A tyrosine sat in a loop beside an arginine, with small and hydrophobic residues on the neighbouring strands and more arginines on a nearby helix. This surface of an MmcB-related DNA repair protein from Pseudomonadota was the site for a helical minibinder of 69 residues. All structures and binding effects described here were computed, and none was measured.

Target sequence: MQNAITTLQDGPGPRTGSLAGVSAGIARGVCRYLAAAGYGCLLETPLRSGRRADVMAIGPQGEIVIVEIKSGPQDFRTDRKWPDYREFCDRFYFAVDQAFPVALIPEEVGLLIADRYGAAELRASARHPLPGARRKAVSLGFARLAALRLQATLDPQAPHGLL

Starting binder: SEKEEAVKLYKELGGSNPDDEQLAIIYYFMYMKKLADNPDLSEEEKEEKFEEMKEQFEKQKEANKAAKQ

In silico complex, binder last:
């Protein structure tokens, strides 16, 4: 049953095939958790580095959080560049389901456990505050992306923005 | 018991002995997996039960934090 998360990502925006199955469930639960804490979330958010964050969230006071979803140990082991995400957020988390071997995730990284209904913080992330200029750039990109995706949903024939 | 089962699951996933907060999280997700796998509940009923348990989980988490100071 993979309908709810896929529906949220099936709009005319960026392709939605990168979050499927277990990862889609984890993404849904993570976004629910963050929304309940007052964060606005976007999936598959492009970064200036050329990478995409699985989830980027911005809190009511401008705190920026990135969450990277790992569906299994192989997924984690093949991602050698995850430390680069810290340059684009104040806090960084991996998110996994209840079956993931948690010892694989480095202790210095925040950790969420999630299913398709919600998430909880198993380990807190240290804070690594963004410089003001970087915060402004990331926040602007987030706001533009959100607005362009909303417009694409409301008027599918309109030109789509860049990722 | 559920506590013993939660500790066993956490250790099987490669974790050390869980503290009280980690144990509460494990209880929560054990219950949620059971709820999600229940064929007798509609999706709407599962969502409703999730919201009820989420509220209880947050209360327990805050109580555990207060006890630790």
């Amino acid at each position: 049953m993979q309908n709810a998360i896929t529906t949220l990502q099936d709009g005319p925006g960026p392709r939605t095939g990168s979050l499927a199955g277990v990862s889609a469930g984890i993404a849904r639960g993570v976004c629910r958790y963050l929304a309940a804490a007052g964060y606005g979330c976007l999936l598959e958010t492009p970064l200036r580095s050329g990478r995409r964050a699985d989830v980027m969230a911005i809190g009511p006071q401008g705190e920026i959080v990135i969450v990277e979803i790992k569906s299994g140990p192989q997924d984690f082991r093949t991602d050698r560049k995850w430390p680069d995400y810290r340059e684009f957020c104040d806090r960084f988390y991996f998110a996994v389901d209840q079956a993931f071997p948690v010892a694989l995730i480095p202790e210095e990284v925040g950790l969420l456990i999630a299913d398709r209904y919600g998430a909880a913080e198993l380990r807190a992330s240290a804070r690594h505050p963004l410089p003001g200029a970087r915060r402004k750039a990331v926040s602007l990109g987030f706001a533009r992306l959100a607005a362009l995706r909303l417009q694409a949903t409301l008027d599918p024939q309109a030109p789509h923005g860049l990722l | 018991s559920e506590k013993e089962e939660a500790v066993k699951l956490y250790k099987e996933l490669g974790g050390s002995n869980p503290d009280d907060e980690q144990l509460a999280i494990i209880y929560y997700f054990m219950y949620m997996k059971k709820l999600a796998d229940n064929p007798d509940l509609s999706e709407e009923e599962k969502e409703e039960k999730f919201e009820e348990m989420k509220e209880q989980f947050e209360k327990q988490k805050e109580a555990n934090k207060a006890a630790k100071q």

Replacements were made in the binder, and each mutant was built on and compared with the reference, the best design up to that point.

The first mutant, p.Ile25Met/p.Phe29Arg, altered helix 2. Ile25 had rested on target Ala120 and Leu122, while Phe29 had covered target Ile113 to Asp115 and Gly118 to Ala120. With these replacements, predicted binding was poorer. No reliable pose emerged. A charge on this largely nonpolar patch may have been costly, although the methionine could also have been responsible.

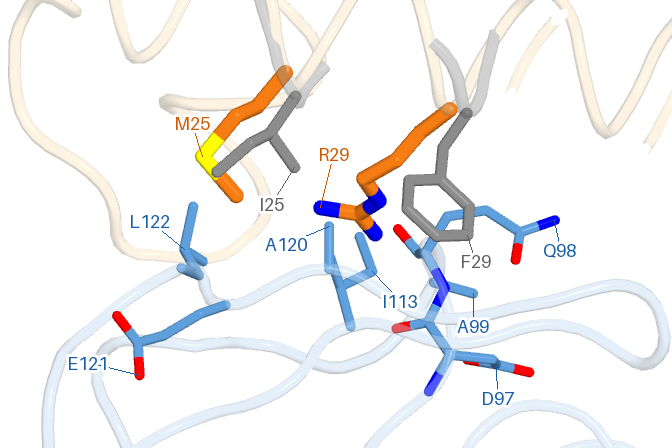
The p.Ile25Met/p.Phe29Arg mutant laid onto the reference pose, with old side chains gray, new ones orange, and target residues, including Ile113, Ala120 and Leu122, blue. Throughout, dashed lines are the polar contacts of just the one model drawn; some don't hold up in repeat predictions, and the text doesn't count them.

In p.Gln22Ile/p.Glu43Trp, the glutamine of helix 2 had touched target Leu122. The glutamate of helix 3 had formed salt bridges with target Arg28 and Arg116, and had hydrogen-bonded to and leaned on Tyr117. In silico, affinity declined relative to the reference, and the binder could not be placed with confidence. Removing an acid from between arginines was a plausible cause, though not an isolated one.

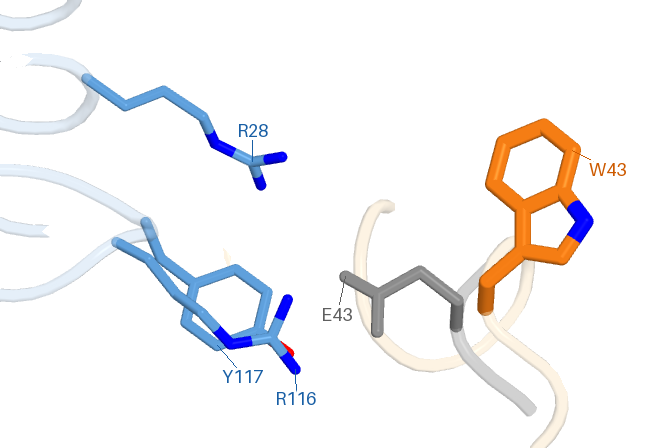
The p.Glu43Trp replacement, overlaid on the reference pose, near target Arg28, Arg116 and Tyr117.

The mutant p.Ala36Ile/p.Glu43Lys changed the same glutamate along with binder Ala36, which grazed target Tyr117 from helix 2. Per the model, the pair probably lowered affinity. The pose was uncertain, but a lysine facing the target's arginines would be expected to meet repulsion.

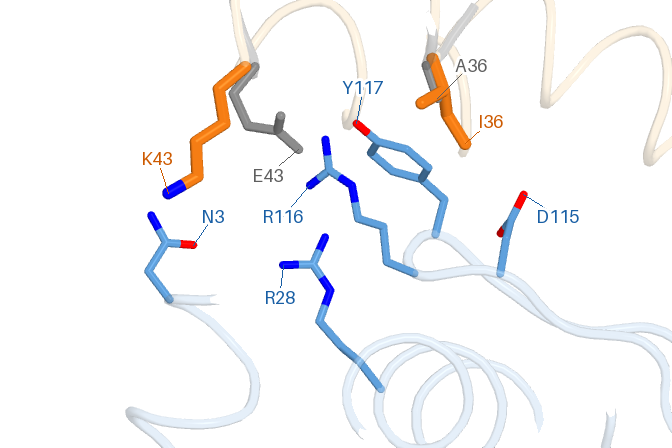
The p.Ala36Ile/p.Glu43Lys mutant, overlaid on the reference pose, near target Arg28, Arg116 and Tyr117.

Next, p.Glu43Leu alone exchanged the partner of those arginines for a nonpolar residue of similar size. Binding was likely to be poorer, and no dependable complex was obtained. This suggested that the position needed the charge or polarity of a carboxylate.

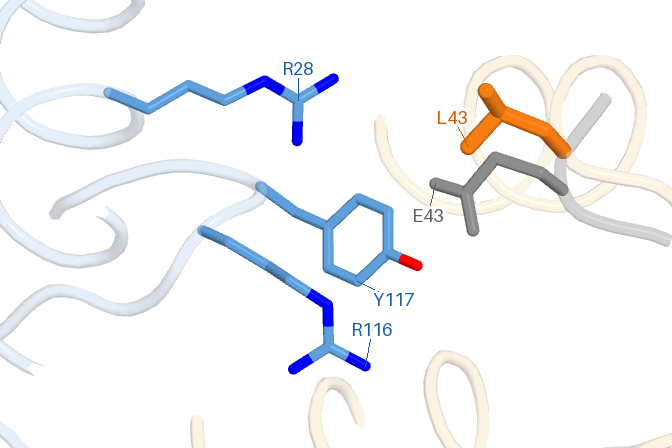
The p.Glu43Leu replacement beside target Arg28, Arg116 and Tyr117.

The replacement p.Ile25Phe put a ring where isoleucine had met target Ala120 and Leu122. Computed affinity fell below that of the reference, with no settled pose. Like the earlier methionine, phenylalanine may have reached too far for a helix lying close against a strand.

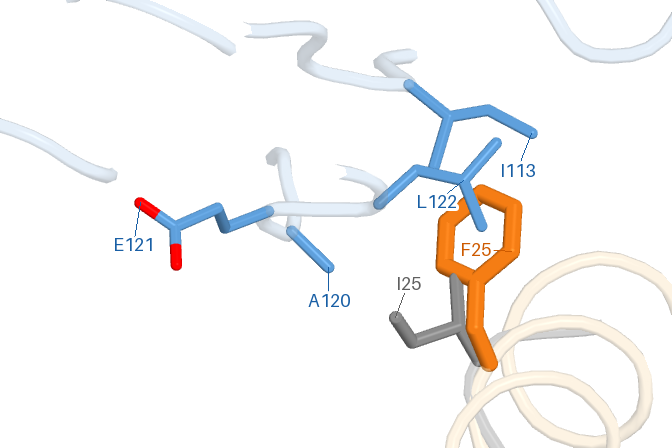
The p.Ile25Phe mutant, overlaid on the reference pose, near target Ile113, Ala120 and Leu122.

In helix 3, p.Phe50Leu removed a ring that had lain against target Tyr117 and Gly118. According to the model, this probably weakened binding. The binding mode was unresolved, but leucine may have covered the loop less well than a flat aromatic face.

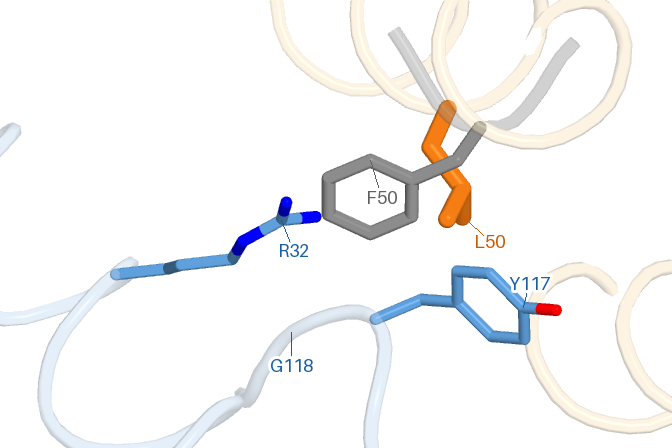
The p.Phe50Leu replacement near target Arg32, Tyr117 and Gly118.

In helix 1, p.Tyr10Ile replaced a tyrosine that only brushed target Leu122. Predicted binding was poorer, and the pose was doubtful. So faint a contact did not explain the result.

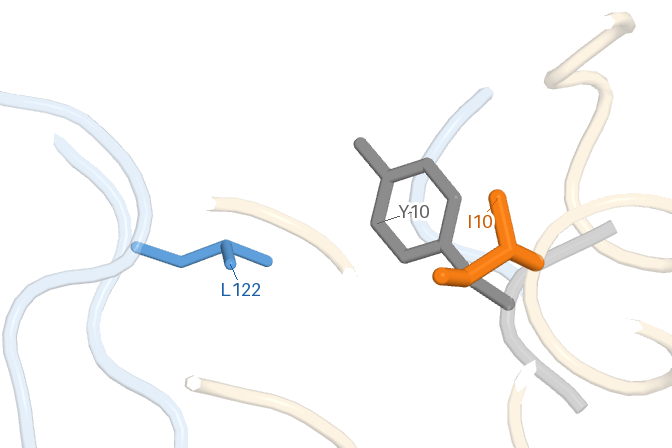
The p.Tyr10Ile mutant, overlaid on the reference pose, beside target Leu122.

The mutant p.Phe29Val shrank the residue that had spread from target Ile113 to Ala120. In silico, affinity improved greatly over the reference. The binder shifted, and Val29 packed on target Ile113 and made a hydrogen bond involving backbone with target Gln98. Binder Tyr28 reached target Ala120, which binder Ile25 left. Binder Leu13 gave up target Ala99 and a backbone hydrogen bond with Val102, and packed on Val102 and Leu122 instead. The ring, for all its contacts, had perhaps kept the helix from seating well. This mutant became the reference.

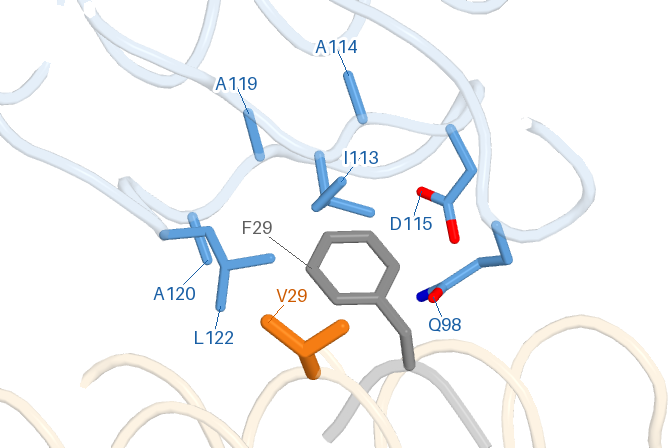
The p.Phe29Val replacement among target Gln98, Ile113, Asp115 and Ala120.

In p.Glu12Lys/p.Leu13Glu, both changes lay in helix 1. Glu12 had skimmed target Val102 and Ala103, while Leu13 had packed on Val102 and Leu122 and made a backbone hydrogen bond to Arg123. Per the model, affinity probably dropped steeply. Lys12 barely reached target Ala103, and Glu13 stayed against Val102 and Leu122 without the hydrogen bond. Pressing a charge against hydrophobic side chains was the likelier fault.

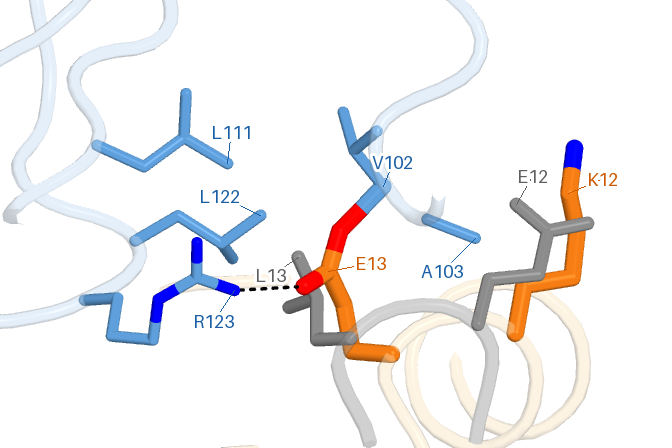
The p.Glu12Lys/p.Leu13Glu mutant near target Val102, Ala103, Leu122 and Arg123.

The replacement p.Glu47Tyr took from helix 3 an acid that bridged target Arg28 and Arg32 and touched Tyr117. Binding was likely to be far poorer. The new tyrosine merely lay against target Arg32, which apparently could not make up for the lost salt bridges.

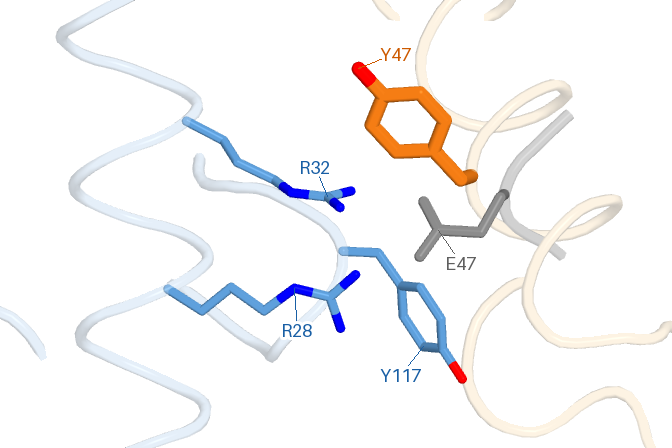
The p.Glu47Tyr replacement with target Arg28, Arg32 and Tyr117.

The mutant p.Leu13Met/p.Ile25Thr changed the leucine that lay on target Val102 and Leu122 and the isoleucine that also touched Leu122. Computed affinity rose above that of the reference. Met13 packed on target Gln98, Val102 and Ile113, and its backbone bonded to that of Val102. Thr25 kept the contact with target Leu122, which binder Gln22 now joined. A flexible hydrophobic chain at 13 and a compact one at 25 may both have eased the fit, but their effects were not separated. Both were carried forward.

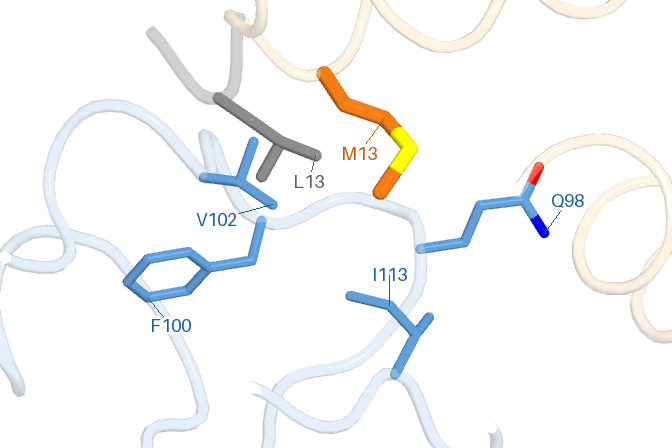
The p.Leu13Met replacement, with the old binder laid onto the new pose, near target Gln98, Phe100, Val102 and Ile113.

In p.Ala36Ile/p.Phe50Met, both original residues had packed on target Tyr117. The model indicated that affinity probably fell sharply, and it gave no trustworthy pose. Loss of the ring at 50 fitted the earlier leucine result, though the branched isoleucine may have contributed.

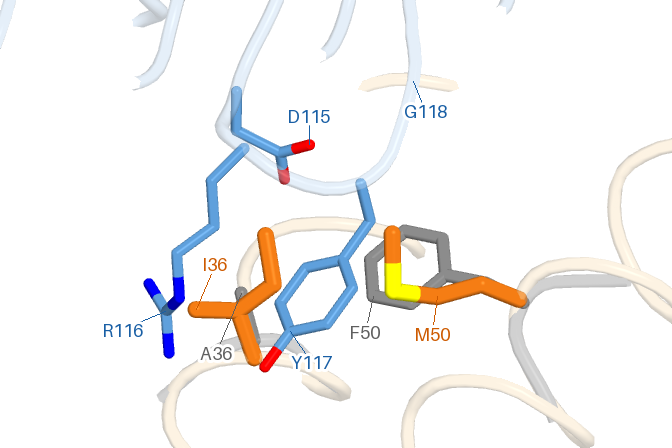
The p.Ala36Ile/p.Phe50Met mutant, overlaid on the reference pose, along target Asp115 to Gly118.

The replacement p.Glu47Tyr was then made in the current reference, where the glutamate still paired with target Arg28 and Arg32. Predicted binding was much poorer. Tyr47 hydrogen-bonded to target Arg28 and packed on Arg32 and Tyr117, while binder Glu51 took up a salt bridge with Arg32. These contacts seemed a weak substitute for a charge placed between the arginines.

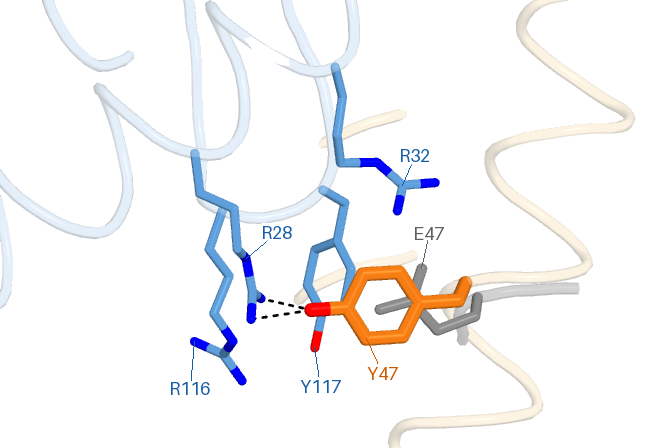
The p.Glu47Tyr replacement near target Arg28, Arg32, Arg116 and Tyr117.

The mutant p.Ala36Arg/p.Lys54Arg changed the binder alanine on target Tyr117 and a helix 3 lysine that grazed the target's own Ala36. In silico, affinity improved over the reference. Binder Arg36 formed a salt bridge with target Asp115, hydrogen-bonded to Gln98 and packed on Tyr117, despite the like charge of Arg116 nearby. Binder Arg54 settled on target Ala36, and binder Thr25 gained target Ala120. Arginine could plausibly reach polar partners that alanine and isoleucine could not use, although neither replacement was tested alone. The pair entered the reference.

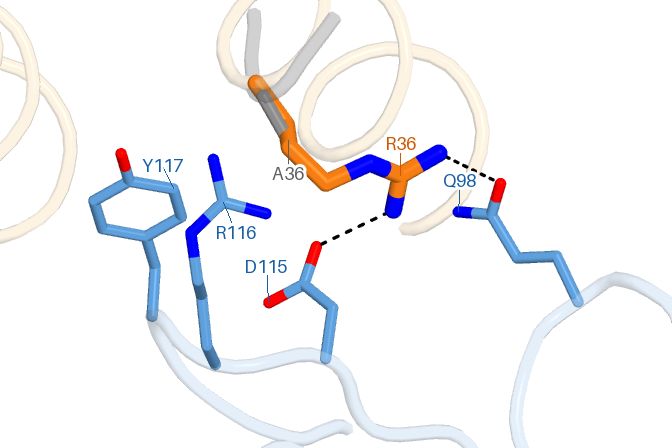
The p.Ala36Arg replacement with target Gln98, Asp115, Arg116 and Tyr117.

In p.Glu43Asp/p.Met53Leu, the glutamate had bridged target Arg116 and hydrogen-bonded to Tyr117, whereas the methionine of helix 3 had no lasting target contact. Per the model, affinity probably did not change, so the reference stayed. Asp43 kept the salt bridge but not the hydrogen bond, and Leu53 remained off the interface. Binder Lys46 also ceased to lie near target Arg116, and relief of that repulsion may have offset the loss.

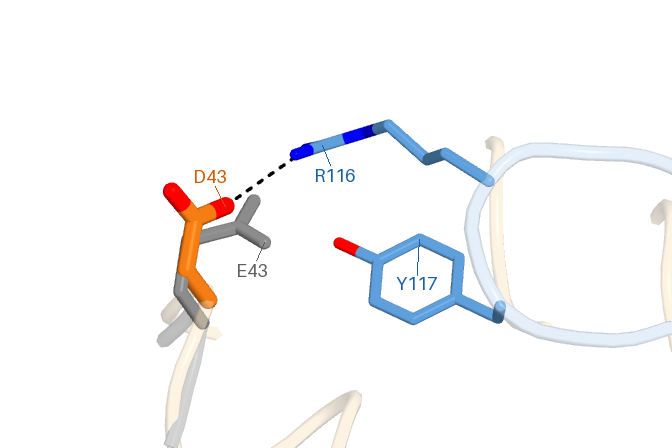
The p.Glu43Asp replacement beside target Arg116 and Tyr117.

With both new arginines present, p.Glu47Tyr again replaced the acid bridging target Arg28 and Arg32. Binding was likely to be poorer. Tyr47 packed on target Arg32 and Tyr117, while binder Thr25 and Met32 lost target Ala120 and Gly118, respectively. Once more, packing appeared unable to stand in for charge pairing.

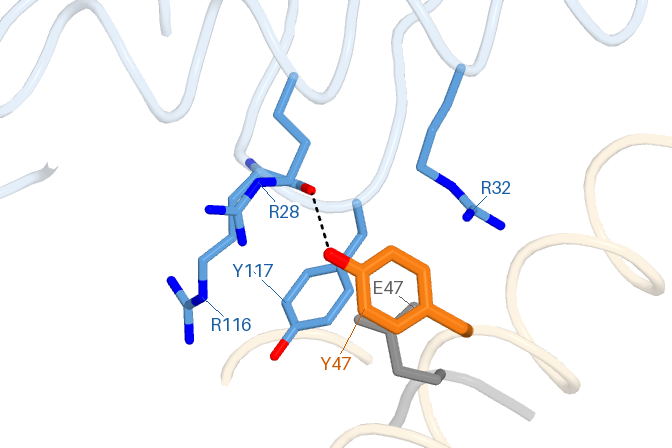
The p.Glu47Tyr replacement among target Arg28, Arg32, Arg116 and Tyr117.

In helix 2, p.Ile26Met/p.Tyr28Phe altered an isoleucine at the edge of target Leu122 and a tyrosine resting on target Ala120. Computed affinity was on par with the reference, which was retained. Met26 packed on target Leu122 and Phe28 stayed on Ala120, but binder Val29 lost its hydrogen bond to target Gln98, and binder Lys33 left that residue. Gains and losses seemingly cancelled.

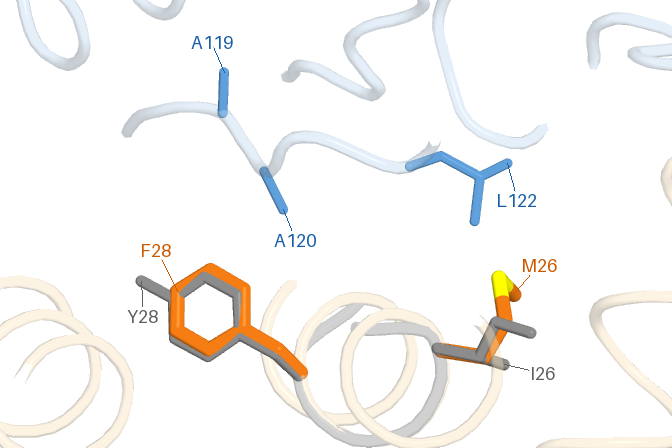
The p.Ile26Met/p.Tyr28Phe mutant near target Ala119, Ala120 and Leu122.

On its own, p.Glu43Asp shortened the acid that engaged target Arg116 and Tyr117. According to the model, it probably left affinity unaltered, and it was not adopted. Asp43 now had no salt bridge and scarcely touched target Tyr117, and binder Lys46 again stood clear of target Arg116. Negative charge near this basic patch may have mattered more than any particular bond.

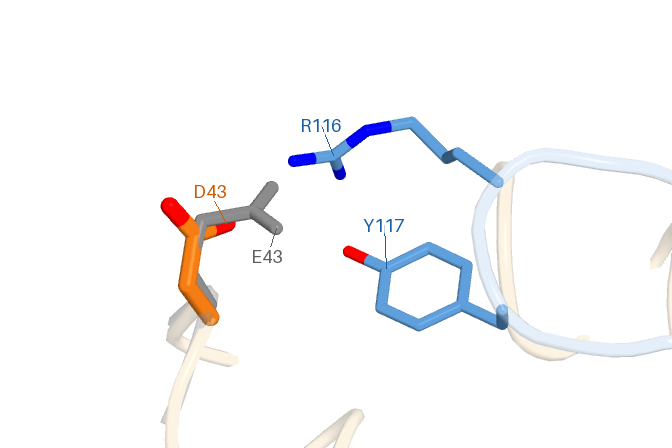
The single p.Glu43Asp replacement near target Arg116 and Tyr117.

The best design overall was p.Leu13Met/p.Ile25Thr/p.Phe29Val/p.Ala36Arg/p.Lys54Arg. It was predicted to bind far better than the starting binder, through a confidently modelled interface.

Final binder: SEKEEAVKLYKEMGGSNPDDEQLATIYYVMYMKKLRDNPDLSEEEKEEKFEEMREQFEKQKEANKAAKQ

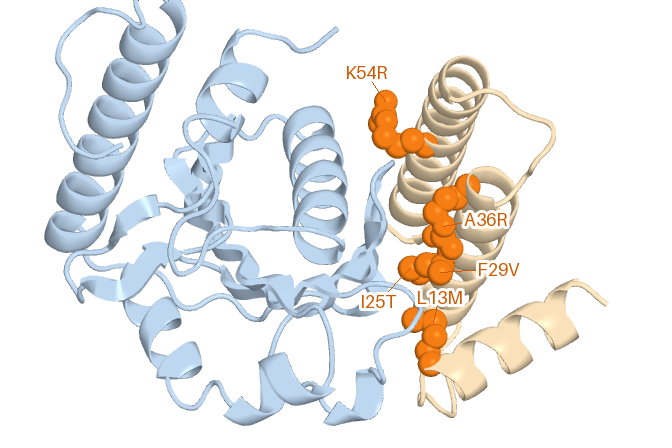
The whole final complex, with the target pale blue, the binder pale orange and side chains that differ from the start as orange spheres.

Along the target's strands, the predictions favored compact binder residues: valine at 29 against target Ile113 and Gln98, the clearest single gain, and threonine at 25 against target Ala120 and Leu122. They also favored a flexible hydrophobic residue at binder position 13, beside target Val102. Around target Tyr117 they favored phenylalanine at 50, arginine at 36 facing target Asp115, glutamate at 47 between target Arg28 and Arg32, and either acid at 43 near target Arg116. Support for Met13, Thr25, Arg36 and Arg54 came only from paired replacements. The predictions argued against bulky residues at 25 or 29, a charge at 13, giving up the ring at 10 or 50, and removing the negative charge at 43 or 47.